A nanobody against an Oxalobacteraceae peptidase domain

The surface this nanobody covers is made of a stretch of helix, the strands beside it and a short loop, with nonpolar side chains lying among several arginines and a lysine. It belongs to a peptidase S24/S26A/S26B/S26C domain-containing protein from Oxalobacteraceae. All structures and outcomes here are computed predictions, untested by experiment.

Target sequence: MTRLCEVLGITPRWLLYGEAERTTADLLPGAMPVHVTGPDDDGHIQIPMVTLRLQAGVTGFQTETDRRDGGTFGVRKRVIAQKNLSPDKLVAIPVQGESMEPALYDGDIVVIDTADKRPVDGVVFAVNYEGEAIVKRLSRDAGDWWLTSDNIDQRKYHRKICRGEACIIVGRVVLRETLRV

Starting nanobody: QVQLVESGGGLVQAGGSLRLSCAVSGRTVSDYDMGWFRQAPGKEREFVAGIEALFEYTYVADSAKGRFTISRDNAKNSVYLQMDSLKPEDTALYYCAAGGRDSERDLDPEDEYDYWGQGTQVTVSS

This is the structural model for those sequences.
């Protein structure tokens, strides 16, 4: 973690300012620069694979490059254009656990649009919930936002209220890559 | 075996509105990327709008942006195309189509869709 993330409680600016022209590489030590062309150079844009975590004194989240996977994930340029995404606002994370089956499986890679933080009923978001980065479907019910899991076992994966500083929306999940058929 | 049945077409004056419906039977609508295509006489079939299964992103062809809206109602197992500010050039046979679920799938090529309805006619008078 850089000094911007830990010593002074400095907010990760790219998560809080949609018009900032900073990329995730500017905020993370050792982060790989976003590159217009990928390793194959076959119409892919490489975006950072990151670890999301809450840092004291910030209102969003902080990202760290996941060095174990080479630090980037390729996304087709046509998909980025079709979804009207800004590549410098995209990050990728692995899904952990079974709570979002069958939409998302453990080990799937999801791409998060950190510029799109407005909650939408029925839409999947990455959220910092009580200090943990999780991927859930938001649901509007009885005047509140709820984090819901797609897994049928609702006793194990019960919904959680998303309110206040304990629940900070990181961004909308816009893509996944899965090895399951 | 999934079946798609379109409805809601008809004759409408320019500037008017129509809402097309696509009823899905035999399978759950949210398992599919869903698209609307249209074919005017003497022309090739073209993409109008699509909605992806997984993350519900919608895509509207440039010719229809700002005028047409696609939506999905899982309780009614249906997809809709709301068409506003209709123009004579929107006159066509409109088809509903269903394809696989893949968030990196392009929604506009017709060969991405495995199942097709028989179409509903929309005619816009000048």
């Amino acid at each position: 973690m850089t000094r911007l993330c830990e010593v002074l409680g400095i907010t990760p600016r790219w998560l809080l300012y949609g018009e900032a022209e900073r990329t995730t590489a500017d905020l993370l030590p050792g982060a790989m620069p976003v590159h217009v062309t990928g390793p194959d150079d076959d119409g892919h844009i490489q975006i950072p694979m990151v670890t999301l975590r809450l840092q004291a004194g910030v209102t969003g989240f902080q990202t760290e490059t996941d060095r174990r996977d080479g630090g980037t994930f390729g996304v087709r340029k046509r998909v980025i254009a079709q979804k009207n995404l800004s590549p410098d606002k995209l990050v990728a994370i692995p899904v952990q656990g079974e709570s979002m089956e069958p939409a998302l499986y453990d080990g799937d890679i999801v791409v998060i649009d950190t510029a799109d933080k407005r909650p939408v009923d029925g839409v999947v978001f990455a959220v910092n919930y009580e200090g943990e980065a999780i991927v859930k479907r938001l649901s509007r019910d009885a005047g509140d936002w709820w984090l819901t899991s797609d897994n049928i076992d609702q006793r194990k994966y019960h919904r959680k209220i998303c309110r206040g500083e304990a629940c900070i929306i990181v961004g909308r999940v816009v893509l996944r890559e899965t090895l399951r058929v | 075996q999934v079946q798609l049945v379109e409805s809601g077409g008809g004759l409408v004056q320019a500037g008017g509105s129509l809402r097309l419906s696509c009823a899905v039977s035999g399978r759950t609508v949210s398992d599919y990327d869903m698209g609307w295509f249209r074919q005017a006489p003497g022309k090739e079939r073209e993409f109008v709008a699509g909605i992806e299964a997984l993350f519900e992103y919608t895509y509207v062809a440039d010719s229809a942006k700002g005028r047409f809206t696609i939506s999905r109602d899982n309780a009614k197992n249906s997809v809709y195309l709301q068409m506003d500010s209709l123009k004579p050039e929107d006159t066509a046979l409109y088809y509903c189509a269903a394809g696989g679920r893949d968030s990196e799938r392009d929604l506009d090529p017709e060969d991405e869709y495995d199942y097709w309805g028989q179409g509903t006619q929309v005619t816009v008078s000048s």

Numbering runs sequentially along each chain and follows no antibody scheme. At the start, the binder's CDR2 loop rests Leu54 and Phe55 on the target's loop and strands, and pairs Glu52 with target Lys83. In CDR3, Asp106 and Asp108 form salt bridges with target arginines. Each variant is compared with its parent, the best design so far.

The first variant, Tyr57→Phe/Asp106→Phe, ranks higher and becomes the parent. Without its hydroxyl, the ring at binder position 57 still lies against target Lys83, Arg172 and Val174. Position 106 gives up salt bridges to target Arg76 and Arg78 and instead packs against both, as well as Val79. Arginine offers a flat face that can suit an aromatic ring, though either swap could account for the gain.

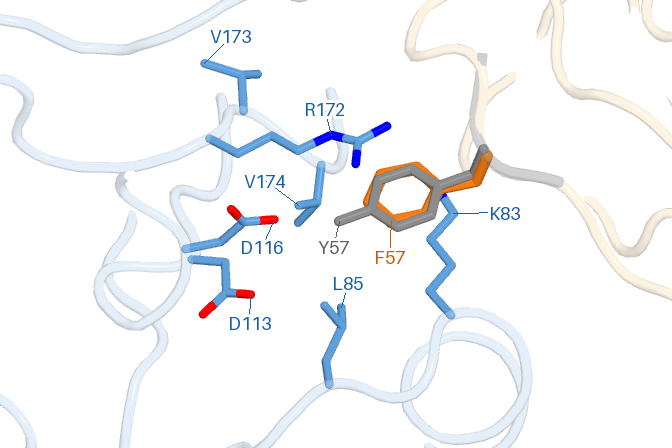
Tyr57→Phe near target Lys83, Arg172 and Val174, with the old side chain gray, the new one orange and target residues blue. Each close-up shows one of several predicted models, with close polar atoms joined by dashes; the text counts only contacts that most of the models share.

Leu54→Phe, in CDR2, is predicted to be severely damaging. The leucine fits against target Ala103 and Arg176, whereas the variant cannot be placed reliably. Both side chains are nonpolar, so the trouble is probably the ring's size or shape.

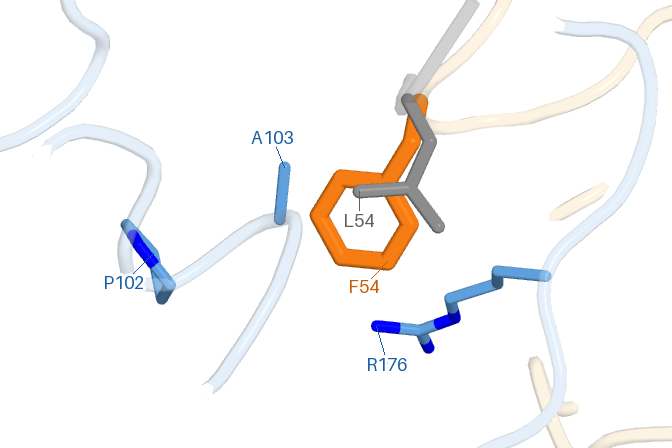
Leu54→Phe beside target Pro102, Ala103 and Arg176.

Leu54→Gln/Phe55→Val comes out far behind, with no trustworthy model of the complex. In the parent, Phe55 nestles among target Leu104, Val124 and the strand from Val173 to Arg176, and makes a backbone hydrogen bond to Arg172. Valine would fill less of this largely nonpolar site, and glutamine puts a polar group next door. Either could be responsible.

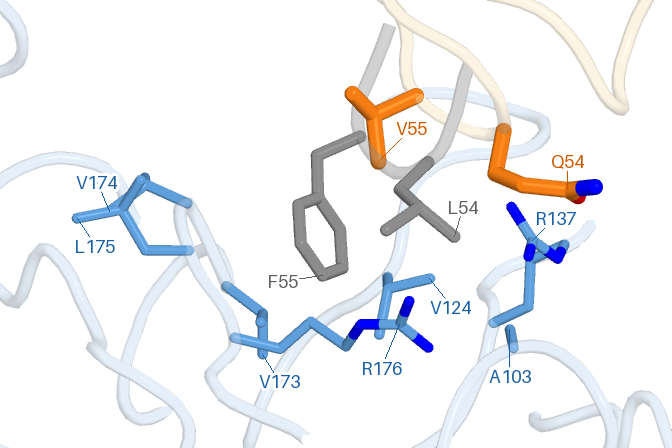
Leu54→Gln/Phe55→Val laid onto the parent's pose, with target Ala103, Val124 and Val173 to Arg176.

With Arg105→Tyr in CDR3, the design ranks lower. The arginine only grazes target Gln82, and the tyrosine finds packing against target Val79. However, binder Phe55 loses target Val124, and binder Ser103 loses its contacts with target Leu175 and the Arg176 backbone. The new contact seems to come at the expense of more useful ones.

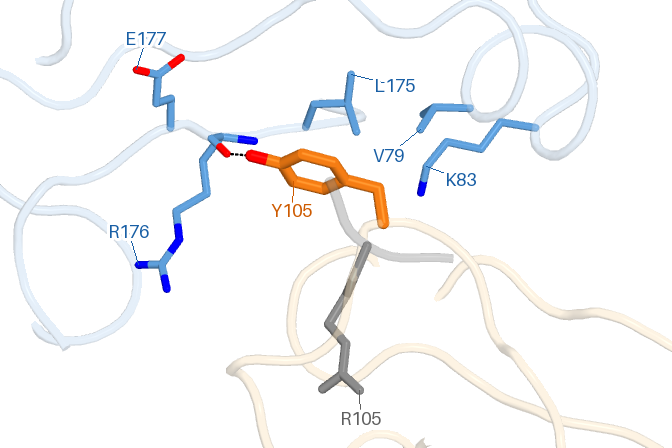
Arg105→Tyr with target Val79, Lys83, Leu175 and Arg176.

Phe55→Asp/Arg101→Trp falls far below the parent, and its docking is uncertain. Aspartate brings a charge to the nonpolar site of binder Phe55, where shedding water would be costly. Tryptophan adds bulk where binder Arg101 just brushes target Pro102, Ala103 and Arg176. The aspartate is the likelier culprit, but the pair does not isolate it.

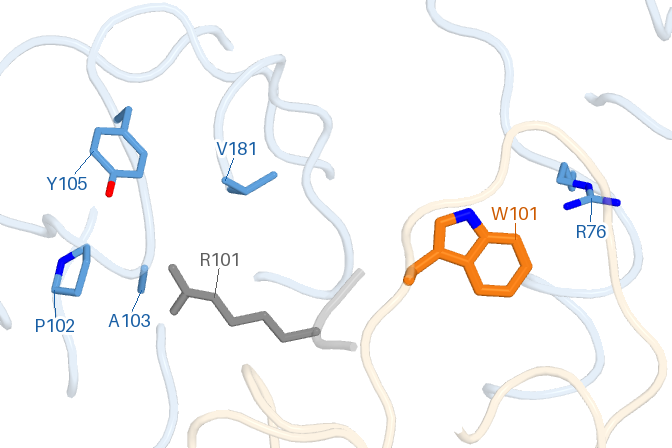
Arg101→Trp laid onto the parent's pose, near target Pro102, Ala103 and Tyr105.

Leu107→Arg, in CDR3, is strongly damaging in the prediction. The parent's leucine makes a backbone hydrogen bond with target Gln82, while the variant has no convincing placement. A side-chain swap need not break such a bond, so the contacts leave this unexplained, although extra positive charge near a basic helix may contribute.

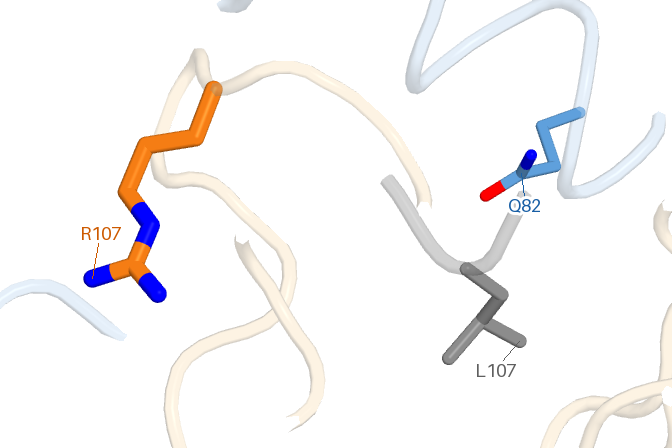
Leu107→Arg laid onto the parent's pose, beside target Gln82.

Ser103→Gln comes out behind. The binder's serine touches target Leu175, hydrogen-bonds to the backbone of Arg176 and makes a backbone hydrogen bond with Lys83. Glutamine trades these for packing against target Arg176 and Glu177, and is presumably too long to reproduce the serine's geometry. Binder Glu104 also leaves the like charge of Glu177 for a salt bridge with target Arg76, but that does not rescue the variant.

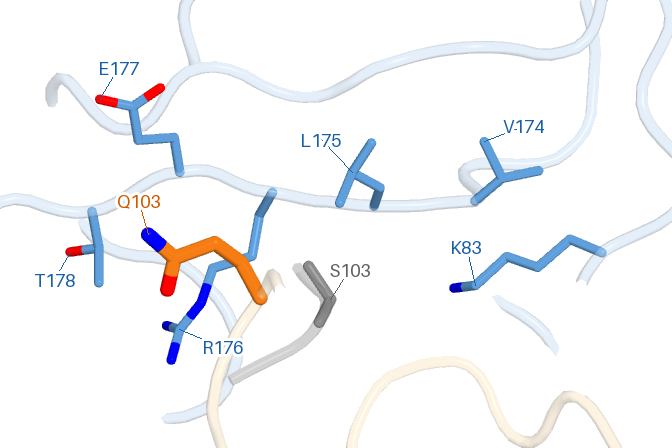
Ser103→Gln with target Lys83, Leu175, Arg176 and Glu177.

Leu54→Gln/Phe55→Trp ranks much lower and yields no dependable pose. Tryptophan keeps position 55 aromatic but may be too large for the site around target Val124 and Val173. Glutamine again removes the leucine that meets target Ala103 and Arg176, so the blame cannot be assigned.

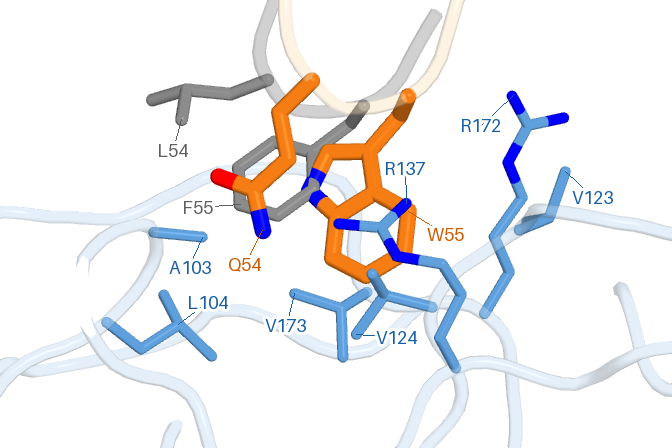
Leu54→Gln/Phe55→Trp laid onto the parent's pose, among target Ala103, Leu104, Val124 and Val173.

The prediction puts Phe55→Tyr/Phe106→Gln far behind, leaving the binding mode unresolved. Tyrosine would bring a hydroxyl into the site lined by target Leu104 and Val124, while glutamine removes the ring that covers target Arg76, Arg78 and Val79. Both make a packing residue more polar, and their separate costs are unknown.

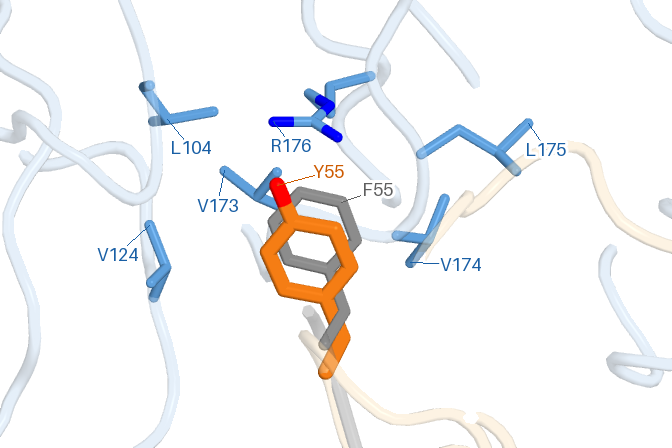
Phe55→Tyr among target Leu104, Val124 and Val173 to Arg176.

Glu104→Asp/Leu107→Tyr is predicted to be advantageous, and both swaps are carried forward. Binder Glu104 sits near the like charge of target Glu177, whereas the shorter aspartate forms a salt bridge with target Arg76. Tyr107 hardly reaches target Gln82, but binder Arg105 takes over the backbone hydrogen bond to it, and binder Tyr59 gains packing against target Lys83. Exchanging repulsion for attraction is a plausible explanation, though the tyrosine may share the credit.

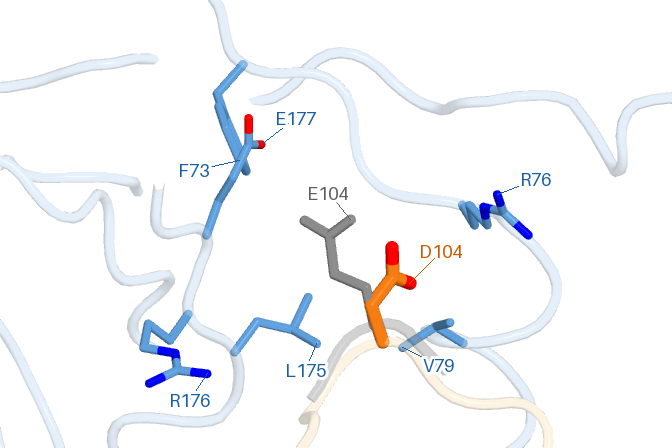
Glu104→Asp with target Arg76, Val79 and Glu177.

Arg101→Pro/Phe106→Pro ranks far below this new parent, with no reliable complex. In the parent, Arg101 hydrogen-bonds to the backbone of target Pro102, despite lying near the like charge of Arg176, and binder Phe106 packs against the helix. The prolines remove both side chains and restrict the backbone, which could reshape CDR3.

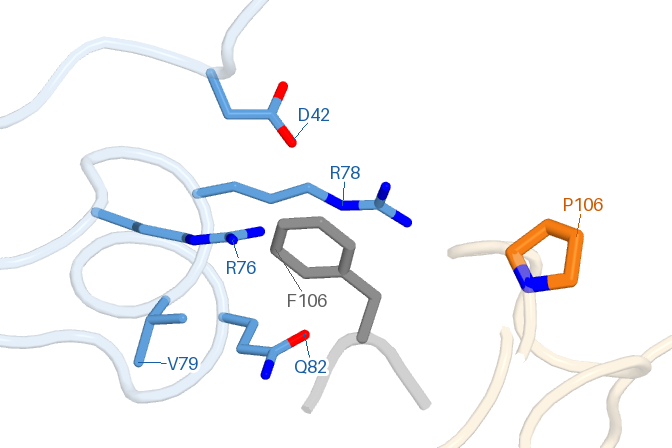
Phe106→Pro laid onto the parent's pose, near target Arg76, Arg78 and Val79.

Arg105→Glu is predicted to be very damaging. The glutamate replaces a backbone hydrogen bond to target Gln82 with salt bridges to Arg76 and Arg78, which looks attractive locally. But the nanobody shifts: its Phe55 loses target Leu104 and Val124, and its Tyr59 loses target Lys83. As with tyrosine at 105, a new contact here appears to unseat Phe55.

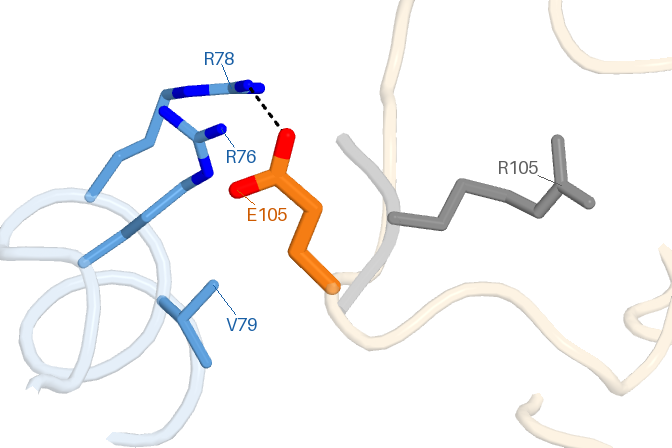
Arg105→Glu with target Arg76, Arg78 and Val79.

Phe57→Tyr/Tyr59→Lys comes out far behind and cannot be docked with confidence. The parent's two rings both lie against target Lys83, with Phe57 also meeting Arg172 and Val174, and Tyr59 meeting Gln82. The starting design accommodates Tyr57, so suspicion falls on the lysine, which replaces a ring with a positive charge beside another lysine. It is not tested alone, however.

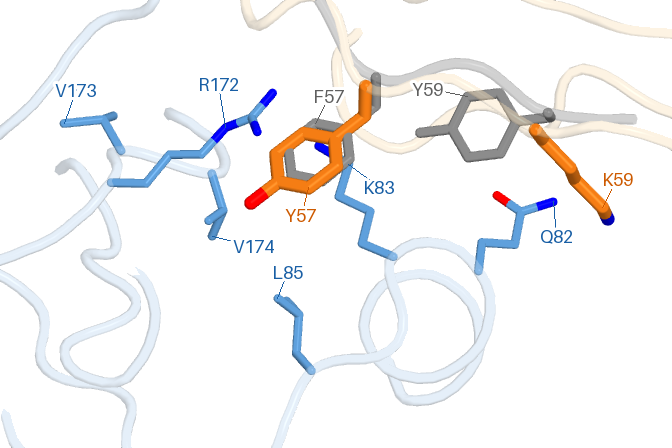
Phe57→Tyr/Tyr59→Lys near target Gln82, Lys83, Arg172 and Val174.

With Ser103→Leu, the design ranks much lower and has no well-defined pose. Leucine lacks the hydroxyl that can bond to the backbone of target Arg176, and it needs more room beside Leu175. Together with the glutamine result, this suggests a site for a small hydrogen-bonding residue.

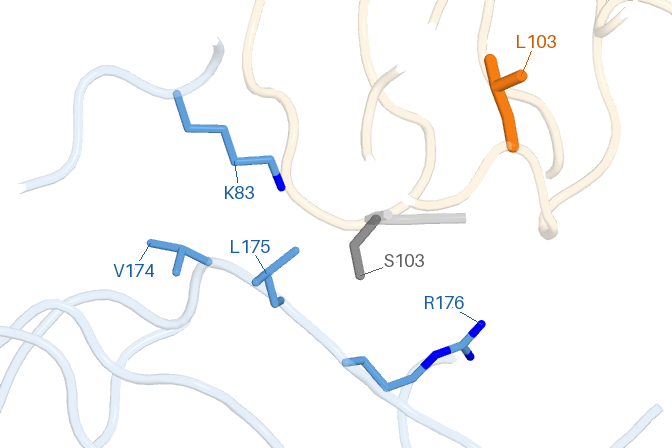
Ser103→Leu laid onto the parent's pose, with target Lys83, Leu175 and Arg176.

Pro109→Glu comes out ahead and is kept. The proline, in CDR3, has no consistent contact with the target. Glutamate packs against target Arg78 and forms a salt bridge with it, while binder Asp104 gains a backbone hydrogen bond to target Arg76. The likely benefit is a complementary charge added without sacrificing other contacts, perhaps helped by a freer backbone.

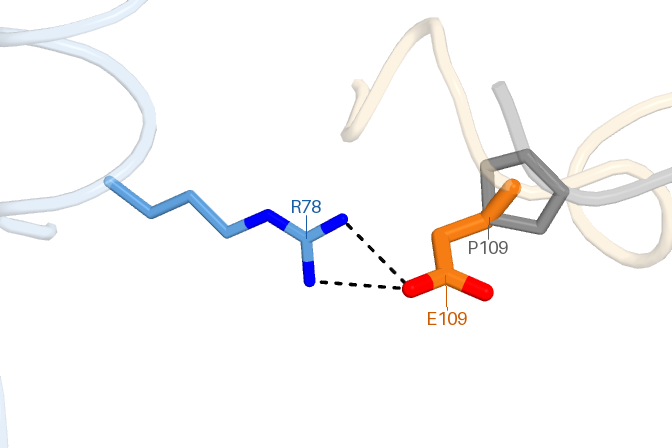
Pro109→Glu beside target Arg78.

The best design overall carries Tyr57→Phe/Glu104→Asp/Asp106→Phe/Leu107→Tyr/Pro109→Glu. It ranks far higher than the start, and its interface is predicted with confidence.

Final nanobody: QVQLVESGGGLVQAGGSLRLSCAVSGRTVSDYDMGWFRQAPGKEREFVAGIEALFEFTYVADSAKGRFTISRDNAKNSVYLQMDSLKPEDTALYYCAAGGRDSDRFYDEEDEYDYWGQGTQVTVSS

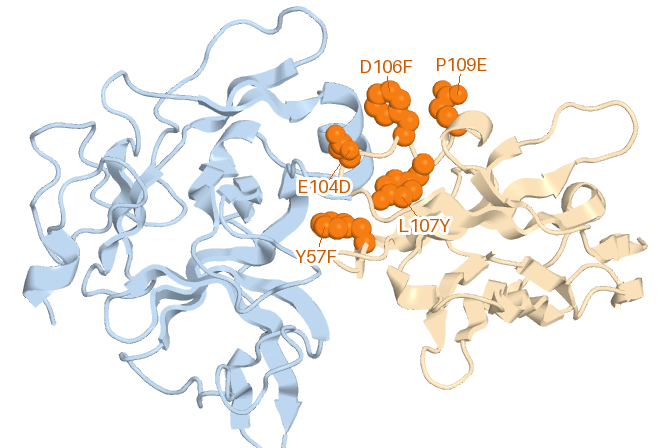
The final complex, with the target pale blue, the binder pale orange and side chains that differ from the start as orange spheres.

Against this target, the predictions favor a closely fitted, nonpolar core in CDR2. That means leucine at binder position 54, phenylalanine at 55 in the site around target Leu104 and Val124, and aromatic rings at 57 and 59 against target Lys83. In CDR3 they favor a small serine at 103 bonded to the target's backbone, a phenylalanine at 106 against the helix, and acids at 104 and 109 facing target Arg76 and Arg78. Binder Glu52 and Asp108 also form salt bridges but are never varied, and the preferences at 55, 57, 59, 104 and 106 rest on paired swaps.

The predictions disfavor extra bulk at 54 or 103 and arginine at 107, along with the combinations that replace Phe55, put lysine at 59 or put prolines at 101 and 106. Acidic side chains appear to suit this basic surface when they reach its arginines while leaving Phe55 and Ser103 seated.